Redesigning a minibinder for a Sulfurimonas HicB-like antitoxin

The target is a HicB-like antitoxin domain-containing protein from Sulfurimonas.

Target sequence: MMKKQITKFYKIKELKNMQYIAFMHKEDDDYVAVVPDLGFTSSYGETFAKAVEMIKEAAELYCEDLKTLPKASTLEELLQRDDLDLEPNAIPQLIDVKIS

Starting binder, the first parent sequence: MSARFLRHPRREFEEIVEELEALLDAGDPADEARIDRLVRRGLLIVKLFEDDVELYGRFLRLVERAQ

Structure prediction before any mutation:
Amino acid sequence: MMKKQITKFYKIKELKNMQYIAFMHKEDDDYVAVVPDLGFTSSYGETFAKAVEMIKEAAELYCEDLKTLPKASTLEELLQRDDLDLEPNAIPQLIDVKIS
Amino acid sequence: MSARFLRHPRREFEEIVEELEALLDAGDPADEARIDRLVRRGLLIVKLFEDDVELYGRFLRLVERAQ
Repeated sequence: MMKKQITKFYKIKELKNMQYIAFMHKEDDDYVAVVPDLGFTSSYGETFAKAVEMIKEAAELYCEDLKTLPKASTLEELLQRDDLDLEPNAIPQLIDVKIS
Repeated sequence: MSARFLRHPRREFEEIVEELEALLDAGDPADEARIDRLVRRGLLIVKLFEDDVELYGRFLRLVERAQ
């Protein structure tokens, strides 16, 4: 009984995670991250790992005010777009975004 | 293209600054949470624009007003 109730609660919480693709590139001494599906919201960090950490925070803040979550594009879908205006050598990075 | 690929961060930052100023000018207590989120979002990219003295300074003054 108790295990089943705990499992149900945990599964409900997990249904609120979304995965989006950030594009990472280096500018001078910083890494810059941009998430096309989230209105091109952005962040920076002094290392690649820090920029990934910061873009997750930016993505969560962007999503807090939304009534409807944007669809998460696949890398293939994003690469078919000609309107991204991204640095040519940007590195795609999958990020987990917690939705409250 | 410009010498740096900052068009998306710049557009986002300019929109944050414009909305933050409008909300602070309106002074509606119901906007407190939204103001806080805009400040936090701006802080995540502000260093990228520290060489743009006018834009950088405008954001910092708005953060001060939000305190």

The structures and binding outcomes here are all computed, with no experimental measurements behind them.

Is binding to the target predicted to get worse or better with the E12L+R37Q+L44K variant? Result: Far worse, most likely. In the parent, the binder's Glu12 hydrogen-bonds to target Thr41 and Ser42, its Arg37 forms salt bridges with target Glu64 and Asp65, and its Leu44 rests on target Glu57 and Ala58. The variant has no reliable bound arrangement, and no single replacement can be blamed.

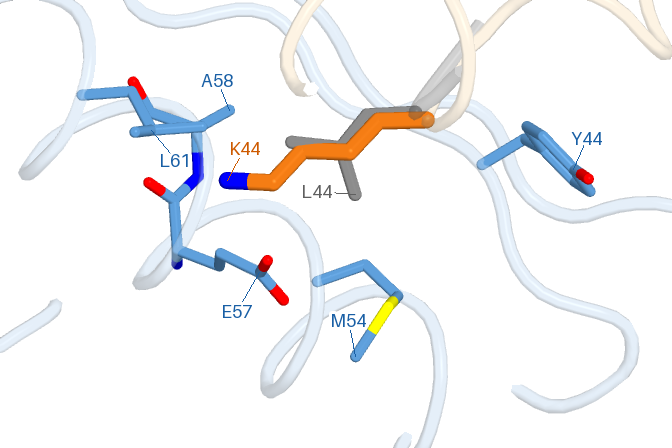
L44K overlaid on the parent's pose near target Glu57 and Ala58, with the old side chain gray, the new one orange and target residues blue. Only one of the repeated predictions is pictured each time, with dashes for its possible hydrogen bonds; the text goes by what most predictions agree on, which may be fewer bonds.

Does F5M weaken or strengthen modelled binding? Result: Weakens it greatly. Phe5, in the binder's first helix, lies against target His25, Leu86, Glu87 and Pro88 and makes backbone hydrogen bonds to His25 and Glu27. Methionine touches only Glu27 and Glu87, suggesting that a flexible chain substitutes poorly for a broad ring.

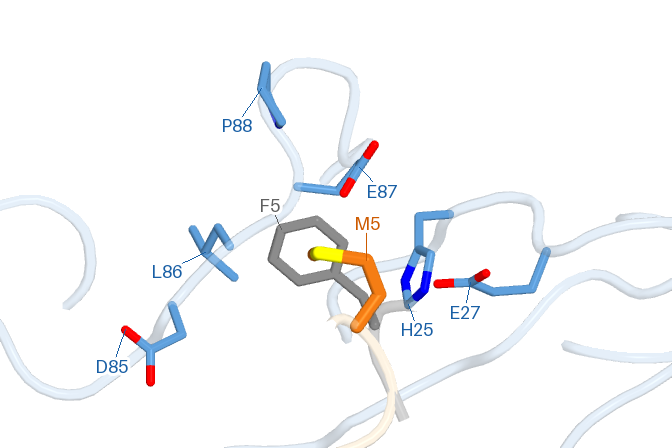
F5M beside target His25, Glu27, Leu86 and Glu87.

What is the best estimate: does L6R strengthen, weaken or preserve binding? Result: Weakens it sharply, by this estimate. The binder's Leu6 leans on target Glu27. Arginine might seem a natural partner for that acid, yet no dependable complex emerges. Leucine's compact, nonpolar surface may matter more than charge pairing.

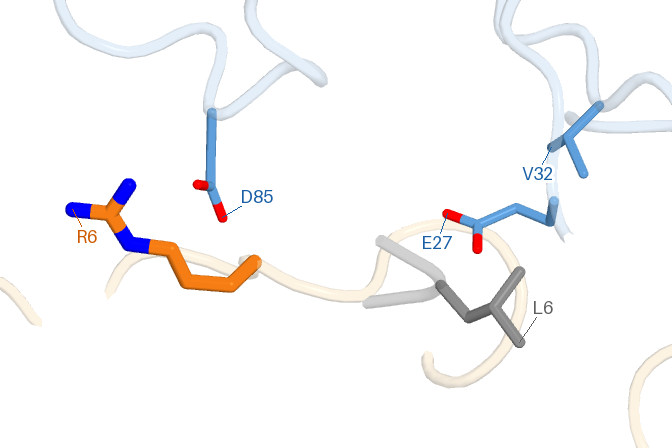
L6R overlaid on the parent's pose near target Glu27, Val32 and Asp85.

Does predicted binding get worse or better with L44K alone? Result: Much worse, most likely. Leu44, in the binder's second helix, covers Glu57 and Ala58 on a target helix. With lysine, the binder finds no convincing placement, perhaps because burying a charge there is costly. This replacement is enough to account for the first variant's setback.

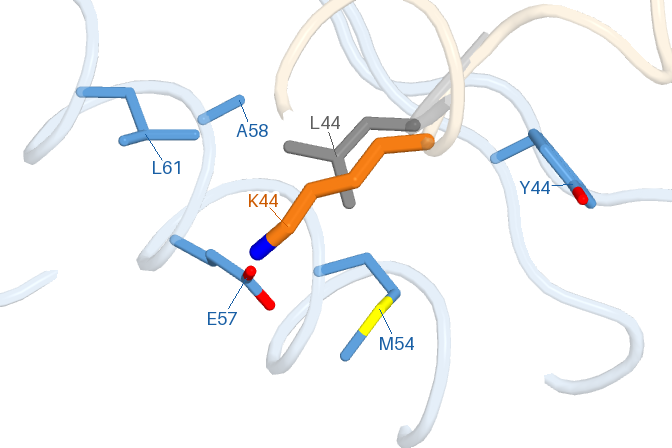
L44K overlaid on the parent's pose near target Met54, Glu57 and Ala58.

Is L43F+L44V+K47I expected to weaken or strengthen binding? Result: Weakens it greatly. In the parent's second helix, Leu43 grazes target Tyr44, Lys47 lies against it, and Leu44 meets target Glu57 and Ala58. The variant's placement is uncertain. Valine and isoleucine branch near the backbone and suit helices less well, but the individual effects cannot be separated.

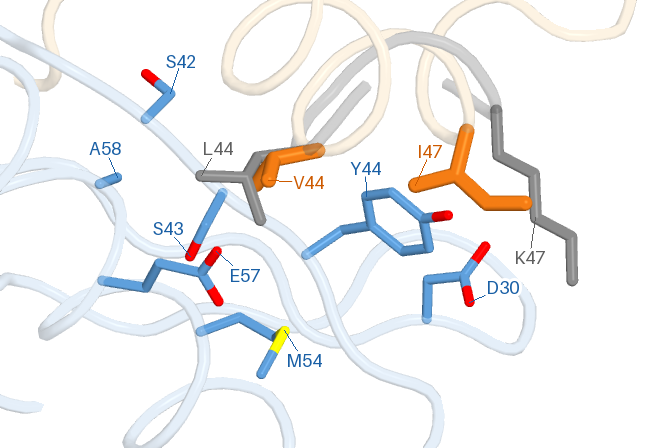
L44V+K47I overlaid on the parent's pose near target Tyr44, Glu57 and Ala58.

Would you estimate that P9L strengthens, weakens or preserves binding? Result: Weakens it severely, by this estimate. The binder's Pro9 sits against Ser42 on a target strand. Leucine yields no trustworthy complex, possibly because there is too little room for a longer side chain.

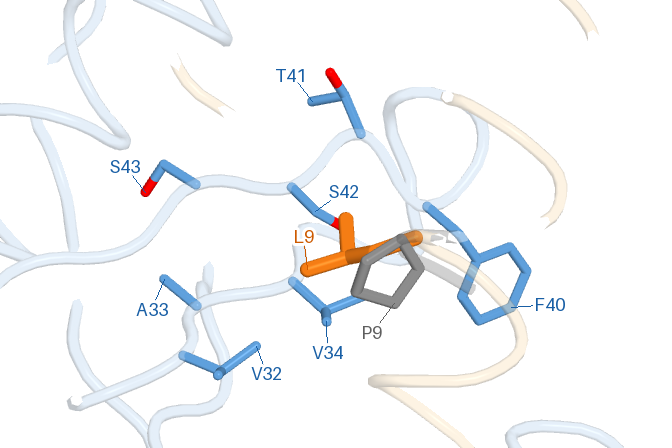
P9L overlaid on the parent's pose near target Val34, Phe40 and Ser42.

Is modelled binding worse or better with F5I? Result: Far worse, most likely. Isoleucine is hydrophobic, like the binder's Phe5, but lacks the flat face that meets target His25 and Leu86. No well-defined complex forms in the prediction, so hydrophobicity alone appears insufficient.

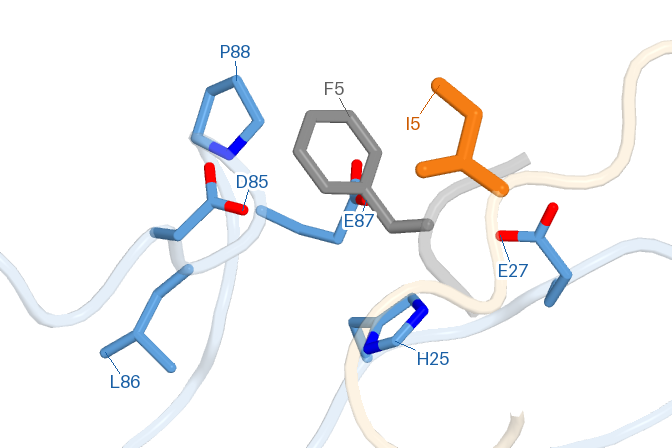
F5I beside target His25, Glu27 and Leu86.

Does F5K+P9K+R34M weaken or strengthen predicted binding? Result: Weakens it greatly. Lysines replace the binder's ring against target His25 and its proline against target Ser42, while methionine replaces an arginine that only brushes target Asp65. The binder has no clear placement. Both lysines occupy positions already found sensitive, though neither is tested alone.

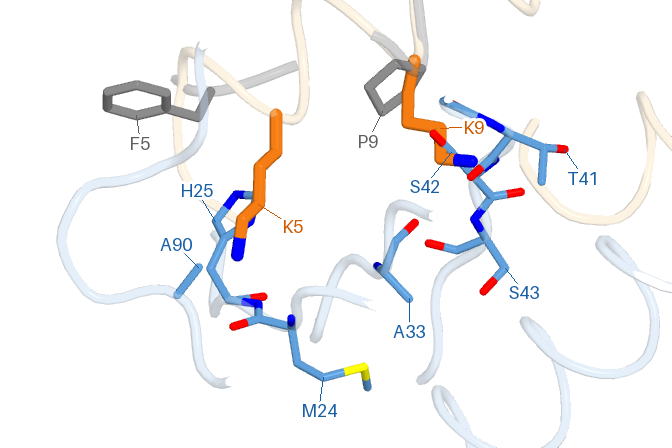
F5K+P9K overlaid on the parent's pose near target His25, Phe40 and Ser42.

What is your estimate for F5V: stronger, weaker or unchanged binding? Result: Much weaker, by this estimate. Of the target partners of Phe5, valine retains only Glu87, and the nearby salt bridge from binder Arg4 to target Asp28 disappears. Valine seems too small to span the site.

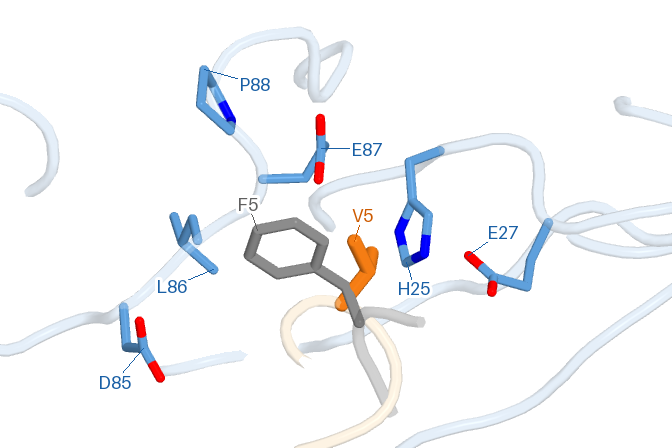
F5V beside target His25, Leu86 and Glu87.

Does the F5H variant bind worse or better in the prediction? Result: Worse, most likely, though less drastically than with the other replacements here. The binder's His5 hydrogen-bonds to target Glu27 but gives up the packing against His25, Leu86, Glu87 and Pro88. A smaller, polar ring apparently offers only partial compensation.

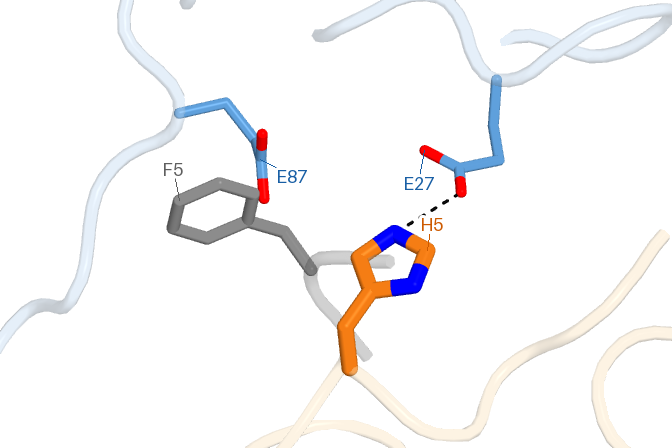
F5H near target Glu27 and Glu87, with the parent overlaid on the new pose.

Is F5M+R40Y+L44A predicted to weaken or strengthen binding? Result: Weakens it greatly. Besides losing Phe5, the binder trades away Arg40, which lies on target Leu61, and shrinks its side chain over target Glu57 and Ala58. No credible complex results. F5M is damaging by itself, so little can be learned about the other two.

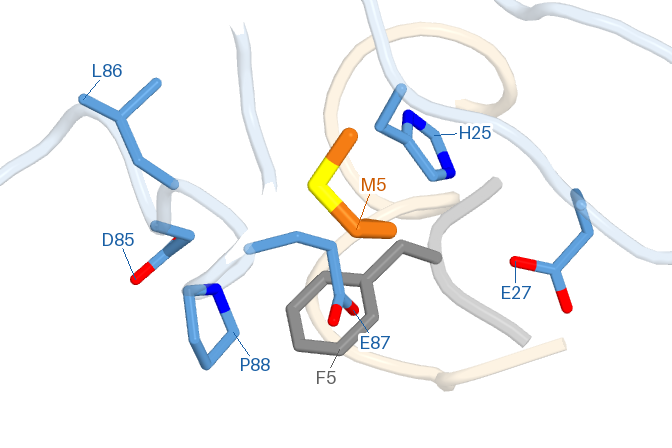
F5M beside target His25, Glu27 and Leu86.

By your best estimate, does L43F strengthen, weaken or preserve binding? Result: Strengthens it, by this estimate, and the variant becomes the parent sequence. Like leucine, the binder's Phe43 only skims target Tyr44, so direct contacts do not explain the gain. Elsewhere, binder Leu6 picks up target Val32, and target Val34 now meets binder Pro9 instead of His8. The ring may subtly adjust how the binder's helices sit. The earlier setback involving L43F therefore probably came from L44V, K47I or the combination.

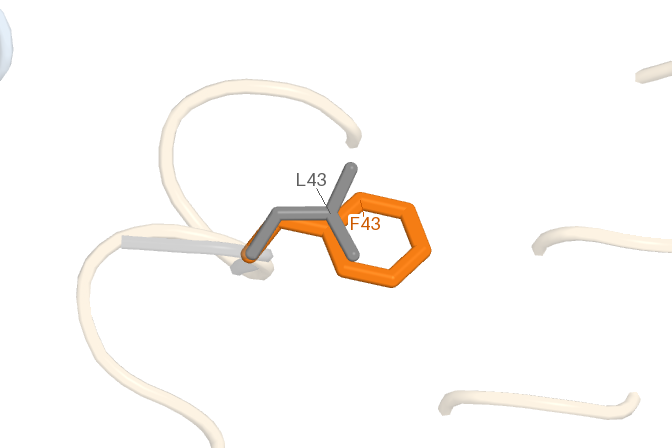
L43F, with no target residue close enough to be drawn.

Does modelled binding get worse or better with L6N? Result: Far worse, most likely. The binder's Leu6 now contacts target Glu27 and Val32, whereas asparagine just grazes Glu27. Binder Phe5 also loses target Leu86, and binder Arg37 loses its salt bridge to target Glu64. As with arginine, a polar group seems ill suited to this spot in this pose.

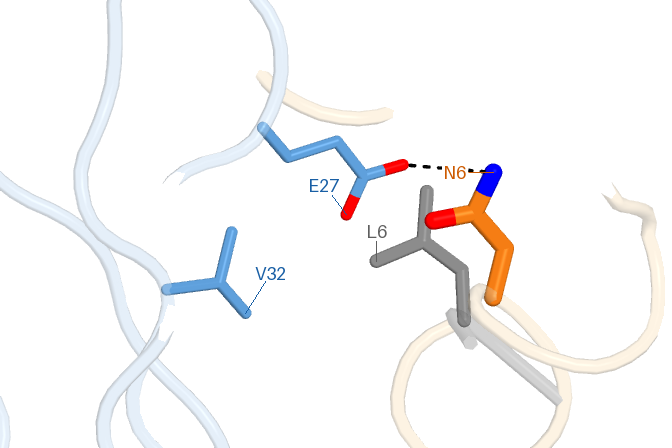
L6N beside target Glu27 and Val32.

Should we expect P9A+I45Q+L62A to weaken or strengthen binding? Result: Strengthens it in the prediction, and all three replacements enter the parent sequence. The binder's Pro9 packed on target Val34 and Ser42, while Ala9 only brushes Phe40 and Ser42. Its Gln45 hydrogen-bonds to target Thr41, replacing isoleucine's contact with Ser42. Position 62, in the third helix, has no lasting target contact before or after.

The binder also shifts. Its Met1 engages target His25, Glu27 and Glu87, and its Phe5 settles into a largely hydrophobic pocket of target Phe23, His25, Val34, Pro36, Phe40, Leu84 and Leu86. A smaller residue at position 9 may permit this movement, but the credit belongs to the group.

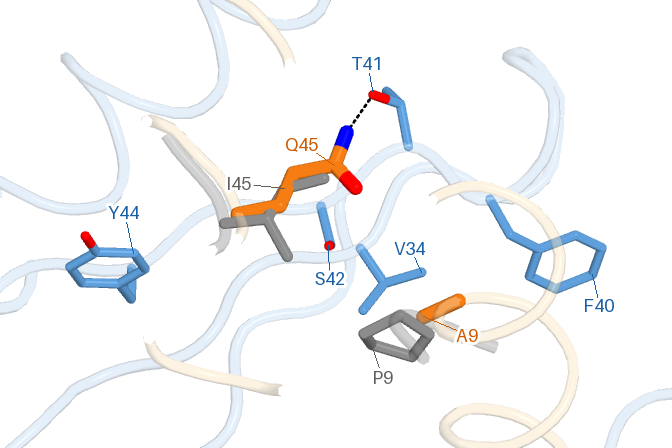
P9A+I45Q near target Val34, Phe40, Thr41 and Ser42.

Would F5Q+L6R+E19A, at a best estimate, strengthen, weaken or preserve binding? Result: Weakens it severely, by this estimate, leaving no reliable bound arrangement. The binder's Leu6 and Glu19 have no persistent target contacts in this parent, while its Phe5 fills the pocket. Putting a polar amide there is the likeliest cause, though it is not isolated.

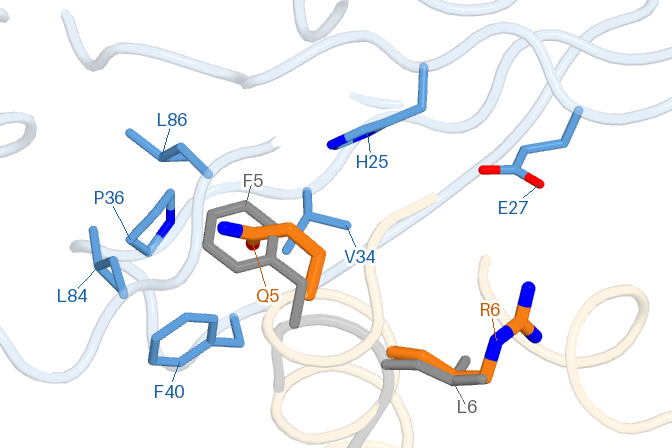
F5Q+L6R overlaid on the parent's pose near target His25, Val34, Phe40 and Leu86.

Is binding predicted to get worse or better with E12N? Result: Better, most likely, and the replacement is kept. The binder's Glu12 rested on target Thr41, while Asn12 hydrogen-bonds to the backbone of target Gly39 and packs on Phe40. A short, neutral amide plausibly suits a backbone partner better than a carboxylate does. Binder Arg34 gains contact with target Asp65, while Gln45 loses its hydrogen bond to target Thr41.

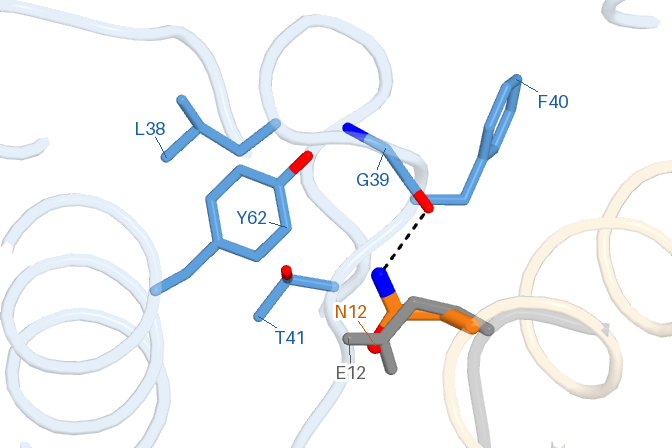
E12N beside target Gly39, Phe40 and Thr41.

The best design carries P9A+E12N+L43F+I45Q+L62A. It is predicted to bind far better than the starting binder, with a confidently modelled interface.

Final sequence: MSARFLRHARRNFEEIVEELEALLDAGDPADEARIDRLVRRGFLQVKLFEDDVELYGRFLRAVERAQ

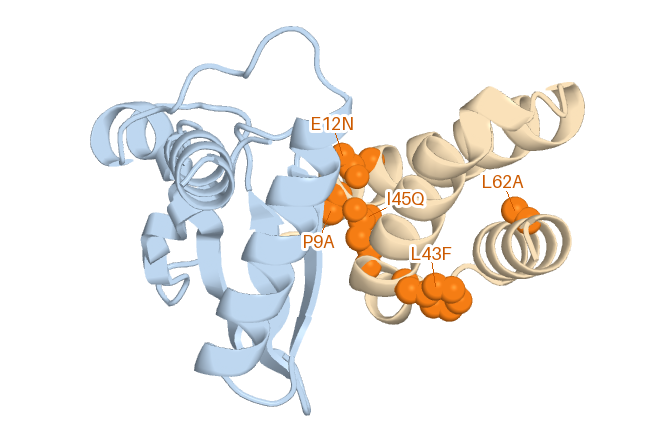
The final complex, with the target pale blue, the binder pale orange and side chains that differ from the start as orange spheres.

For this target, the predictions favor phenylalanine at binder position 5, filling the pocket around target His25, Val34, Phe40 and Leu86, and leucine at 44, covering target Met54, Glu57 and Ala58. They favor asparagine at 12 for the target's Gly39 backbone, phenylalanine at 43 for less obvious reasons, and probably a small residue at 9. Supporting contacts, not tested individually, come from binder Met1 and Leu48 on target Val32, binder Arg40 and Arg41 on target Leu61, and salt bridges from binder Arg37 and Lys47 to target Asp65 and Asp30. The predictions argue against aliphatic or polar substitutes at 5, lysine at 44, bulk at 9 and, at least in the earlier pose, polar residues at 6.